# Swapping nanobody residues against a cupin domain

The surface this nanobody covers is a stretch of strands and neighbouring loops on a bacterial ChrR-like cupin domain-containing protein. Every structure and binding effect described here is computed, and none has been measured.

Target sequence: MLSPTDSIVFSNLLEKAVTLRNSDEWDEFRPGVTAHWLYHEDGDGPSAVLLRYQPGARVTEHEHVGYEHMFVLDGDQFDEHGSYPAGSFVVNPPGTCHSPGSVGGCVALLIYERAVRFIDEP

Starting nanobody: QVQLQESGGGLVQPGGSLRLSCAASGDTSSIIVMGWYRQSPGKQRELVATINDLGYTYHVYSVKGRFTISRENAKNAWYLQMNSLKPEDTGVYYCHAIIKGQGESWGQGTQVTVSS

This is the structural model for those sequences.
Amino acid sequence: MLSPTDSIVFSNLLEKAVTLRNSDEWDEFRPGVTAHWLYHEDGDGPSAVLLRYQPGARVTEHEHVGYEHMFVLDGDQFDEHGSYPAGSFVVNPPGTCHSPGSVGGCVALLIYERAVRFIDEP
Amino acid sequence: QVQLQESGGGLVQPGGSLRLSCAASGDTSSIIVMGWYRQSPGKQRELVATINDLGYTYHVYSVKGRFTISRENAKNAWYLQMNSLKPEDTGVYYCHAIIKGQGESWGQGTQVTVSS
């Protein structure tokens, strides 16, 4: 157990994105998208997660309640605002909405201040 | 506003081939994703294949190895080469695009019929 004075370190994320992409070490998240949680508080608090989009996957429109930071580690992601190859860093401020997807599949690091709110779900 | 027009549909025997074309006009400089969907009567449109402005492609499992999506570099056009056609491929095929800052655009559809 890490003490309150210590950082939590997740090494080798670039390599992990590649080596885990075809593994079964992922939890369900959305249709065509799975998650490998780095940390996750209950409710709508902060979290960091690796998301894996299958080729052709699209996530339904959602609103960012807090800041969302996204770094594409492998593959490609898109939304209504552009295309994001590996190495892209995208900042989604509170109040913005989008419906992201991936054509070739991707693994991305997501850092959420708050859980997103899906427009079509309670 | 981007406008999309399909061509190349028709009647073909099982095992035959067709090439669908989609021509885009209007403000086409910002097309992010290009694709093809199909629809059987009474069903929702389903994805067939996509290609993005980075060159990644995706084909649904039922057409993989038989259909190939492509785009022409100097033109606002993309294609679906359909080989080894089956009766199950019958439907209306729609071209589709996602345009930066404008959302999604759809063509009017072209009929593909695969029958003996």

Residues are numbered sequentially along each chain, without an antibody numbering scheme. Swaps are always made in the binder, whose three binding loops are CDR1, CDR2 and CDR3. Each step modifies the running best and is compared with it.

## Step 1: D to N at position 53, G to N at position 101

Problem: What happens when asparagine enters both CDR2 and CDR3?

Solution: The pair is predicted to be neutral. Binder N53 keeps the hydrogen bond that D53 makes to target S83. Binder G101 only grazes target E80, whereas N101 forms a backbone-to-backbone hydrogen bond with it and also bonds to target H81. The new bonds bring no net gain, perhaps because the other swap offsets them. The starting design remains the running best.

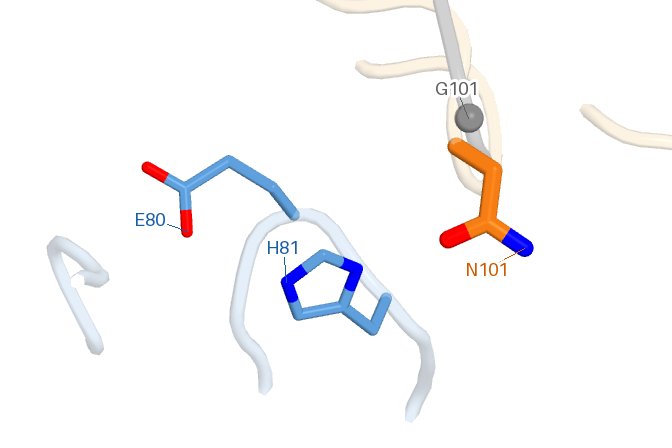
G to N at binder position 101, with the old residue gray, the new one orange and target E80 and H81 blue. Each close-up shows one of several predicted models, with close polar atoms joined by dashes; the text follows the consensus of the predictions, so the two can differ.

## Step 2: V to F at position 33, T to W at position 50

Problem: How do aromatic rings fare at these CDR1 and CDR2 sites?

Solution: The modelled interaction gets much weaker. Binder V33 lies against target F78 and V103, and binder T50 just brushes that same valine. With both enlarged, the nanobody has no reliable placement. Crowding is plausible, though neither swap can be singled out.

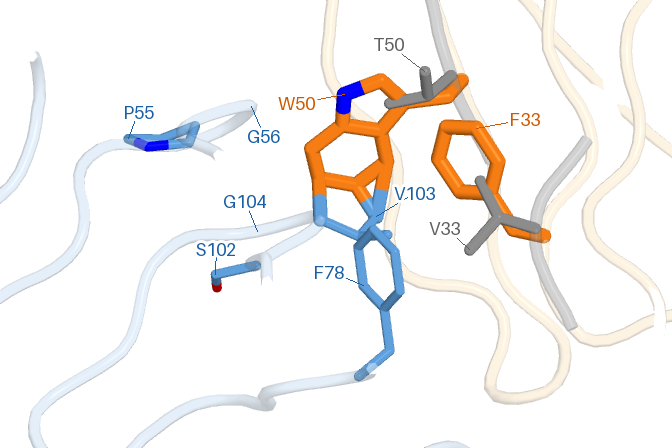
V to F at position 33 and T to W at position 50, near target P55, G56, F78 and V103.

## Step 3: Y to E at position 58

Problem: Can glutamate replace this CDR2 tyrosine?

Solution: The swap is predicted to be strongly deleterious. Binder Y58 rests on target P55, G56 and V103, and with glutamate the binding geometry becomes uncertain. A charged carboxylate probably makes a poor substitute for a flat ring on this largely nonpolar patch.

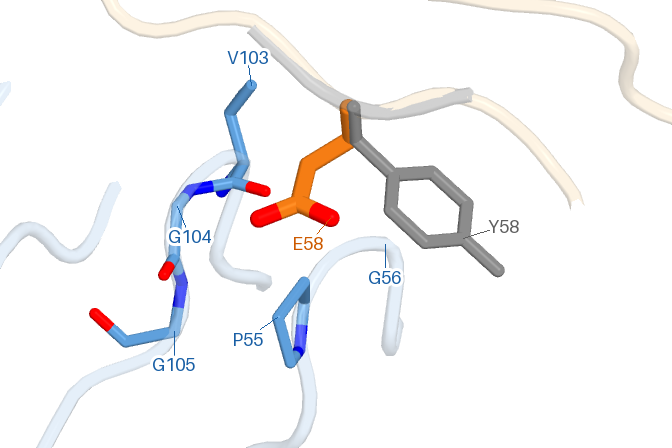
Y to E at position 58, laid onto the earlier design's pose beside target P55, G56 and V103.

## Step 4: T to G at position 50, G to N at position 101

Problem: What follows from removing a CDR2 side chain and adding one in CDR3?

Solution: The modelled interaction gets stronger, and this design becomes the running best. Binder N101 again hydrogen-bonds to the backbone of target E80 and to target H81. Binder G50, like the threonine before it, hardly reaches target V103. The new bonds may help, and glycine may give neighbouring residues room to settle, but neither swap is tested alone. Both are carried forward.

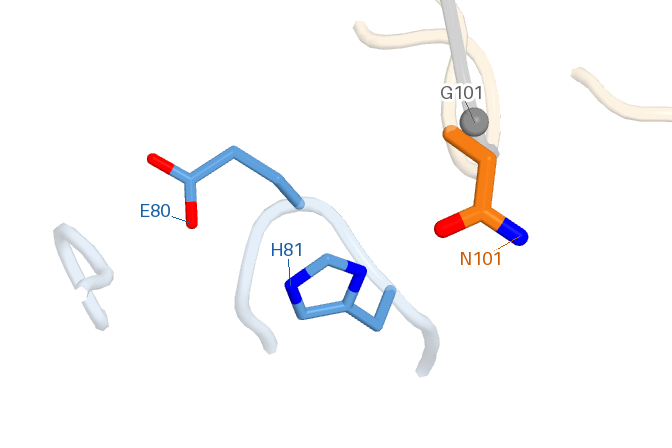
G to N at position 101, with target E80 and H81.

## Step 5: N to Y at position 52, D to Y at position 53

Problem: What do adjacent tyrosines do in CDR2?

Solution: Together they are predicted to be highly deleterious. Binder N52 hydrogen-bonds to target D76 and touches target V103, while binder D53 bonds to target S83. The variant cannot be placed with confidence, possibly because the rings are too bulky for a space that holds short polar side chains.

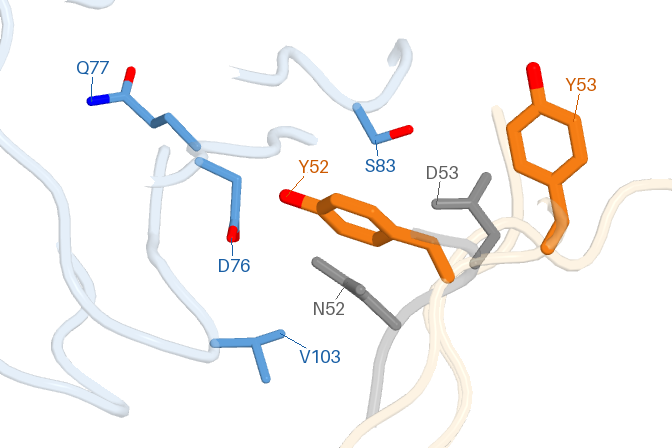
Tyrosine swaps at positions 52 and 53, near target D76, S83 and V103.

## Step 6: V to M at position 33, D to K at position 53

Problem: How do longer, flexible side chains fare in CDR1 and CDR2?

Solution: The modelled interaction weakens sharply, and no dependable pose emerges. Methionine may fit target F78 and V103 less neatly than valine does. Lysine reverses the charge and cannot accept a hydrogen bond from target S83 as aspartate can. Either swap could be responsible.

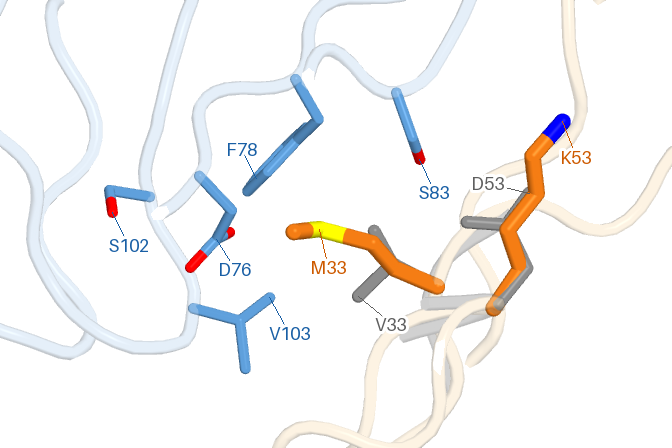
V to M at position 33 and D to K at position 53, laid onto the earlier design's pose near target F78, S83 and V103.

## Step 7: T to P at position 57

Problem: What is the effect of proline at this point in CDR2?

Solution: It is predicted to be severely deleterious, leaving the pose unresolved. Binder T57 only skims target V103 and G104, so its contacts explain little. Proline restricts the backbone and removes an amide hydrogen, which may disturb the flanking binder residues Y56 and Y58.

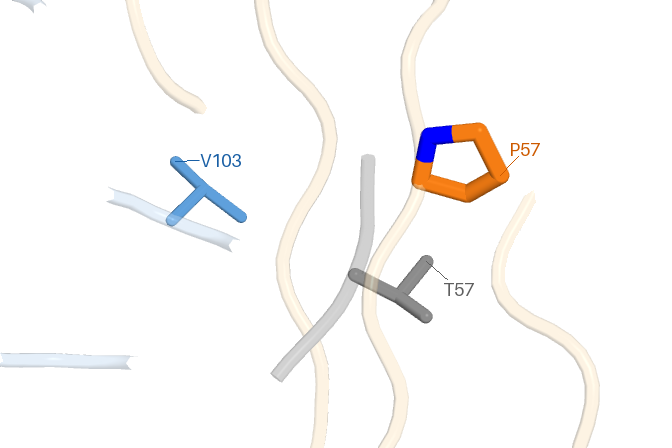
T to P at position 57, with target V103.

## Step 8: D to N at position 53

Problem: What does this CDR2 swap do by itself?

Solution: The modelled interaction gets weaker. The hydrogen bond to target S83 survives, so the contacts alone do not show why. A charged carboxylate may be a better acceptor than a neutral amide. This fits the idea that the swap masks a gain in step 1. Binder D53 stays.

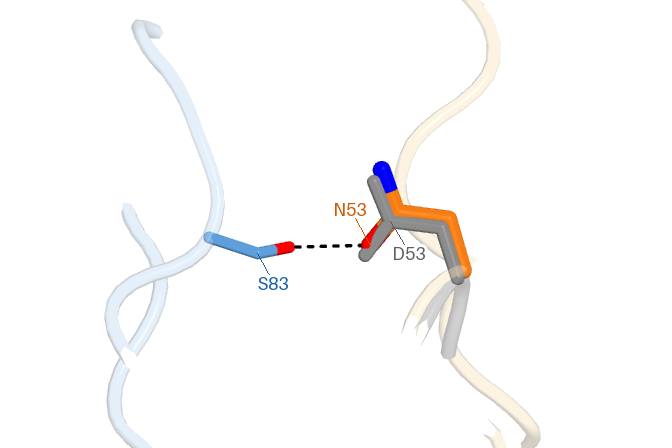
D to N at position 53, with target S83.

## Step 9: L to S at position 54, I to L at position 98

Problem: How does the design respond to a small polar residue in CDR2 and an isomer in CDR3?

Solution: The pair is predicted to be very deleterious. Binder L54 covers target S83 and P85, but serine holds no lasting contact. Binder L98 meets target F78 just as isoleucine does. Elsewhere, binder I32 picks up target S83, and binder Y56 loses target V103. Lost nonpolar packing at position 54 is a likely cause, though the swaps are not separated.

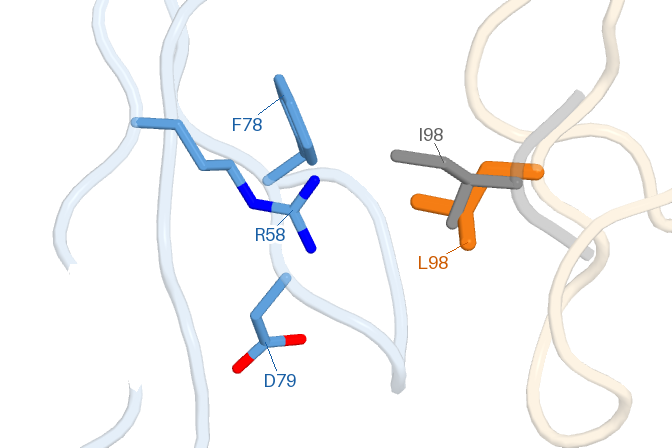
I to L at position 98, with target R58, F78 and D79.

## Step 10: L to I at position 54, Y to H at position 56

Problem: What comes of changing both side-chain branching and ring type in CDR2?

Solution: The modelled interaction becomes weaker. Binder I54 leans on target D76 instead of S83 and P85. Binder Y56 spreads across target G75, D76, V103 and G104, whereas histidine offers only a hydrogen bond to that aspartate. The binder's framework residue L47 also loses touch with target G56. The new bond apparently cannot repay the combined loss of packing.

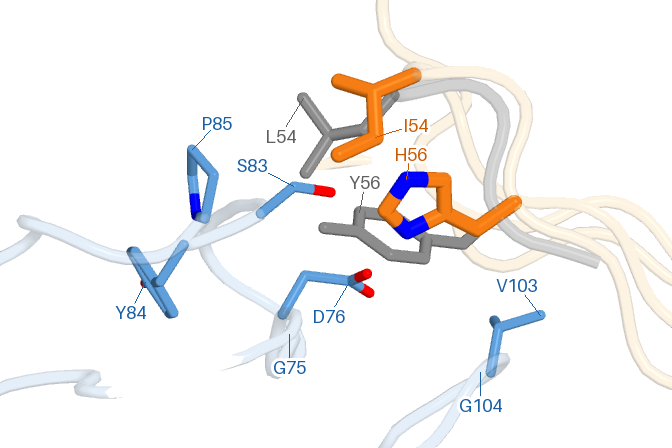
L to I at position 54 and Y to H at position 56, with target G75, D76, S83, P85, V103 and G104.

## Step 11: Y to W at position 58

Problem: What does a larger aromatic do at this CDR2 site?

Solution: Tryptophan is predicted to be deleterious. It still lies on target P55, G56 and V103, and adds a hydrogen bond to the proline's backbone. However, binder L47 comes away from target G56, suggesting that the wider ring shifts the surrounding fit.

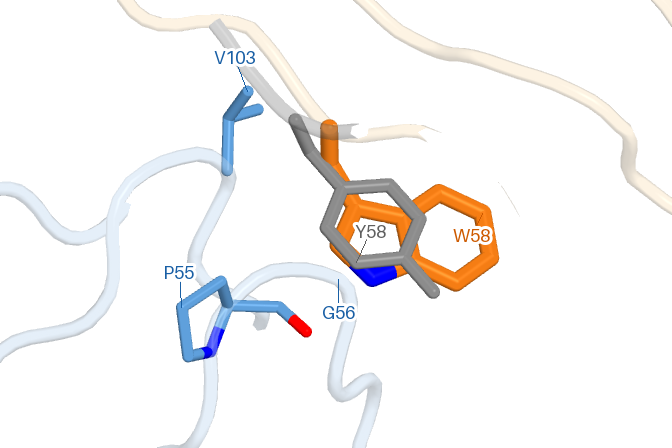
Y to W at position 58, with target P55, G56 and V103.

## Step 12: Y to L at position 58

Problem: Can an aliphatic side chain take the tyrosine's place?

Solution: The modelled interaction is far weaker, with no trustworthy pose. Leucine is nonpolar but lacks a flat face to lay over target P55, G56 and V103. Alongside the glutamate and tryptophan results, this suggests that shape and size matter here as well as hydrophobicity.

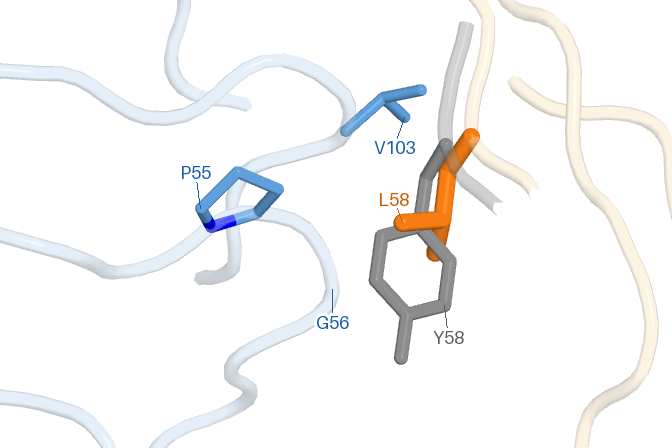
Y to L at position 58, with target P55, G56 and V103.

## Step 13: Y to L at position 58, E to D at position 104

Problem: What if that leucine comes with a shorter acid in CDR3?

Solution: The combination is predicted to be deleterious, though less so than leucine alone. Binder L58 reaches target P55 and V103 but misses G56. Binder D104 preserves the salt bridge that E104 makes with target R58, and binder I32 gains contact with target E80 and H81. The shorter acid seems to soften the loss, but the contacts do not establish how.

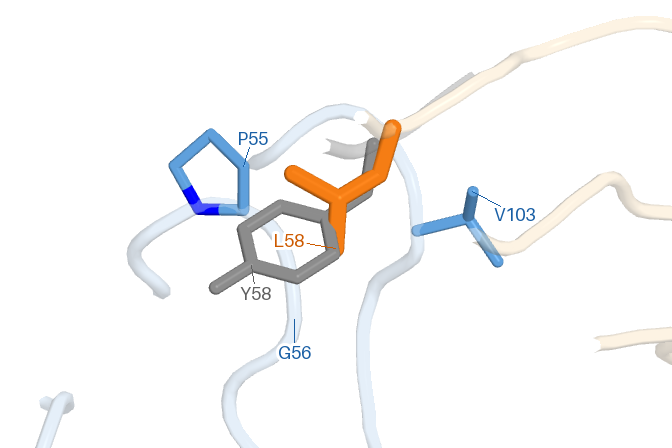
Y to L at position 58 in the paired variant, beside target P55, G56 and V103.

## Step 14: V to F at position 33

Problem: What does this CDR1 phenylalanine do on its own?

Solution: The modelled interaction weakens. Binder F33 touches target F78 and V103, as valine does, but binder Y56 loses target G104. The extra bulk may nudge CDR2 aside. The loss is milder than in step 2, where position 50 holds tryptophan and position 101 glycine.

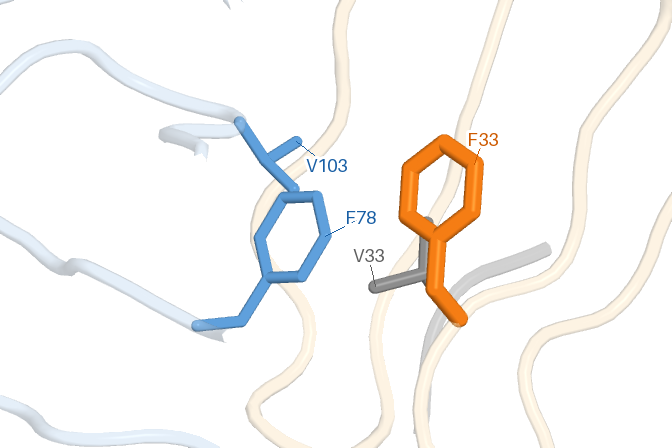
V to F at position 33, with target F78 and V103.

## Step 15: N to S at position 52

Problem: What does a smaller polar residue do in this part of CDR2?

Solution: Serine is predicted to be beneficial, and the swap joins the running best. Binder S52 stays against target V103 but gives up asparagine's hydrogen bond to target D76, while binder I32 gains contact with target S83. The smaller side chain may let the loops seat more closely, outweighing the lost bond.

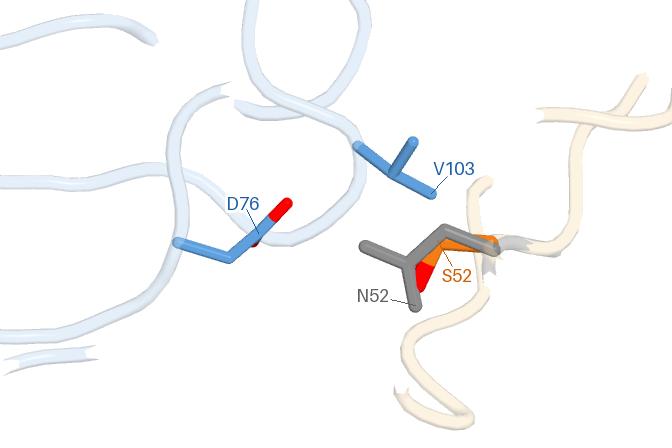
N to S at position 52, with target D76 and V103.

## Step 16: S to D at position 52

Problem: How does aspartate compare with that serine?

Solution: The modelled interaction gets weaker. Binder D52 still touches target V103, but it brings a negative charge close to target D76. Repulsion between the acids is the likely cost, and serine is retained.

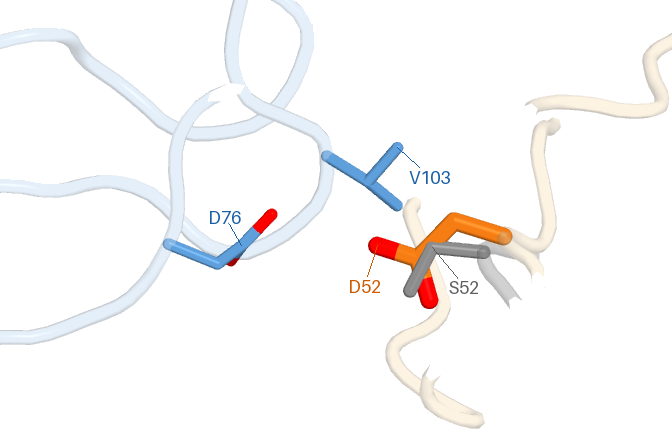
S to D at position 52, with target D76 and V103.

## The final design

The best design overall comes from step 15. It carries T to G at position 50, N to S at position 52 and G to N at position 101. Its modelled interaction is much stronger than the starting design's, although the predicted interface is only moderately confident.

Final nanobody: QVQLQESGGGLVQPGGSLRLSCAASGDTSSIIVMGWYRQSPGKQRELVAGISDLGYTYHVYSVKGRFTISRENAKNAWYLQMNSLKPEDTGVYYCHAIIKNQGESWGQGTQVTVSS

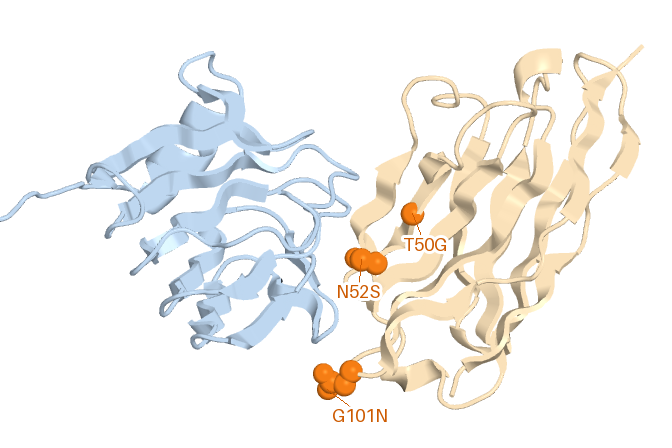
The whole final complex, with the target pale blue, the binder pale orange and side chains that differ from the start as orange spheres.

## What this target wants from a binder

The predictions favor close, mostly nonpolar packing around target V103 and F78. Binder Y58 covers the patch at target P55, G56 and V103 better than any replacement tried, and binder Y56 covers the neighbouring surface by target G75, D76 and G104. Compact binder V33 and I98 meet target F78, while binder L54 lies over target S83 and P85.

They also favor small, uncharged residues at binder positions 50 and 52, with the glycine supported only in combination with N101. The preferred polar contacts pair binder D53 with target S83, binder N101 with target E80 and H81, and an acid at binder position 104 with target R58.

The models argue against extra bulk at binder position 33, proline at 57, a negative charge at 52, and paired swaps that enlarge position 50 or 53 or strip packing from 54 and 56. On this surface, an added hydrogen bond is not expected to help if the surrounding fit suffers.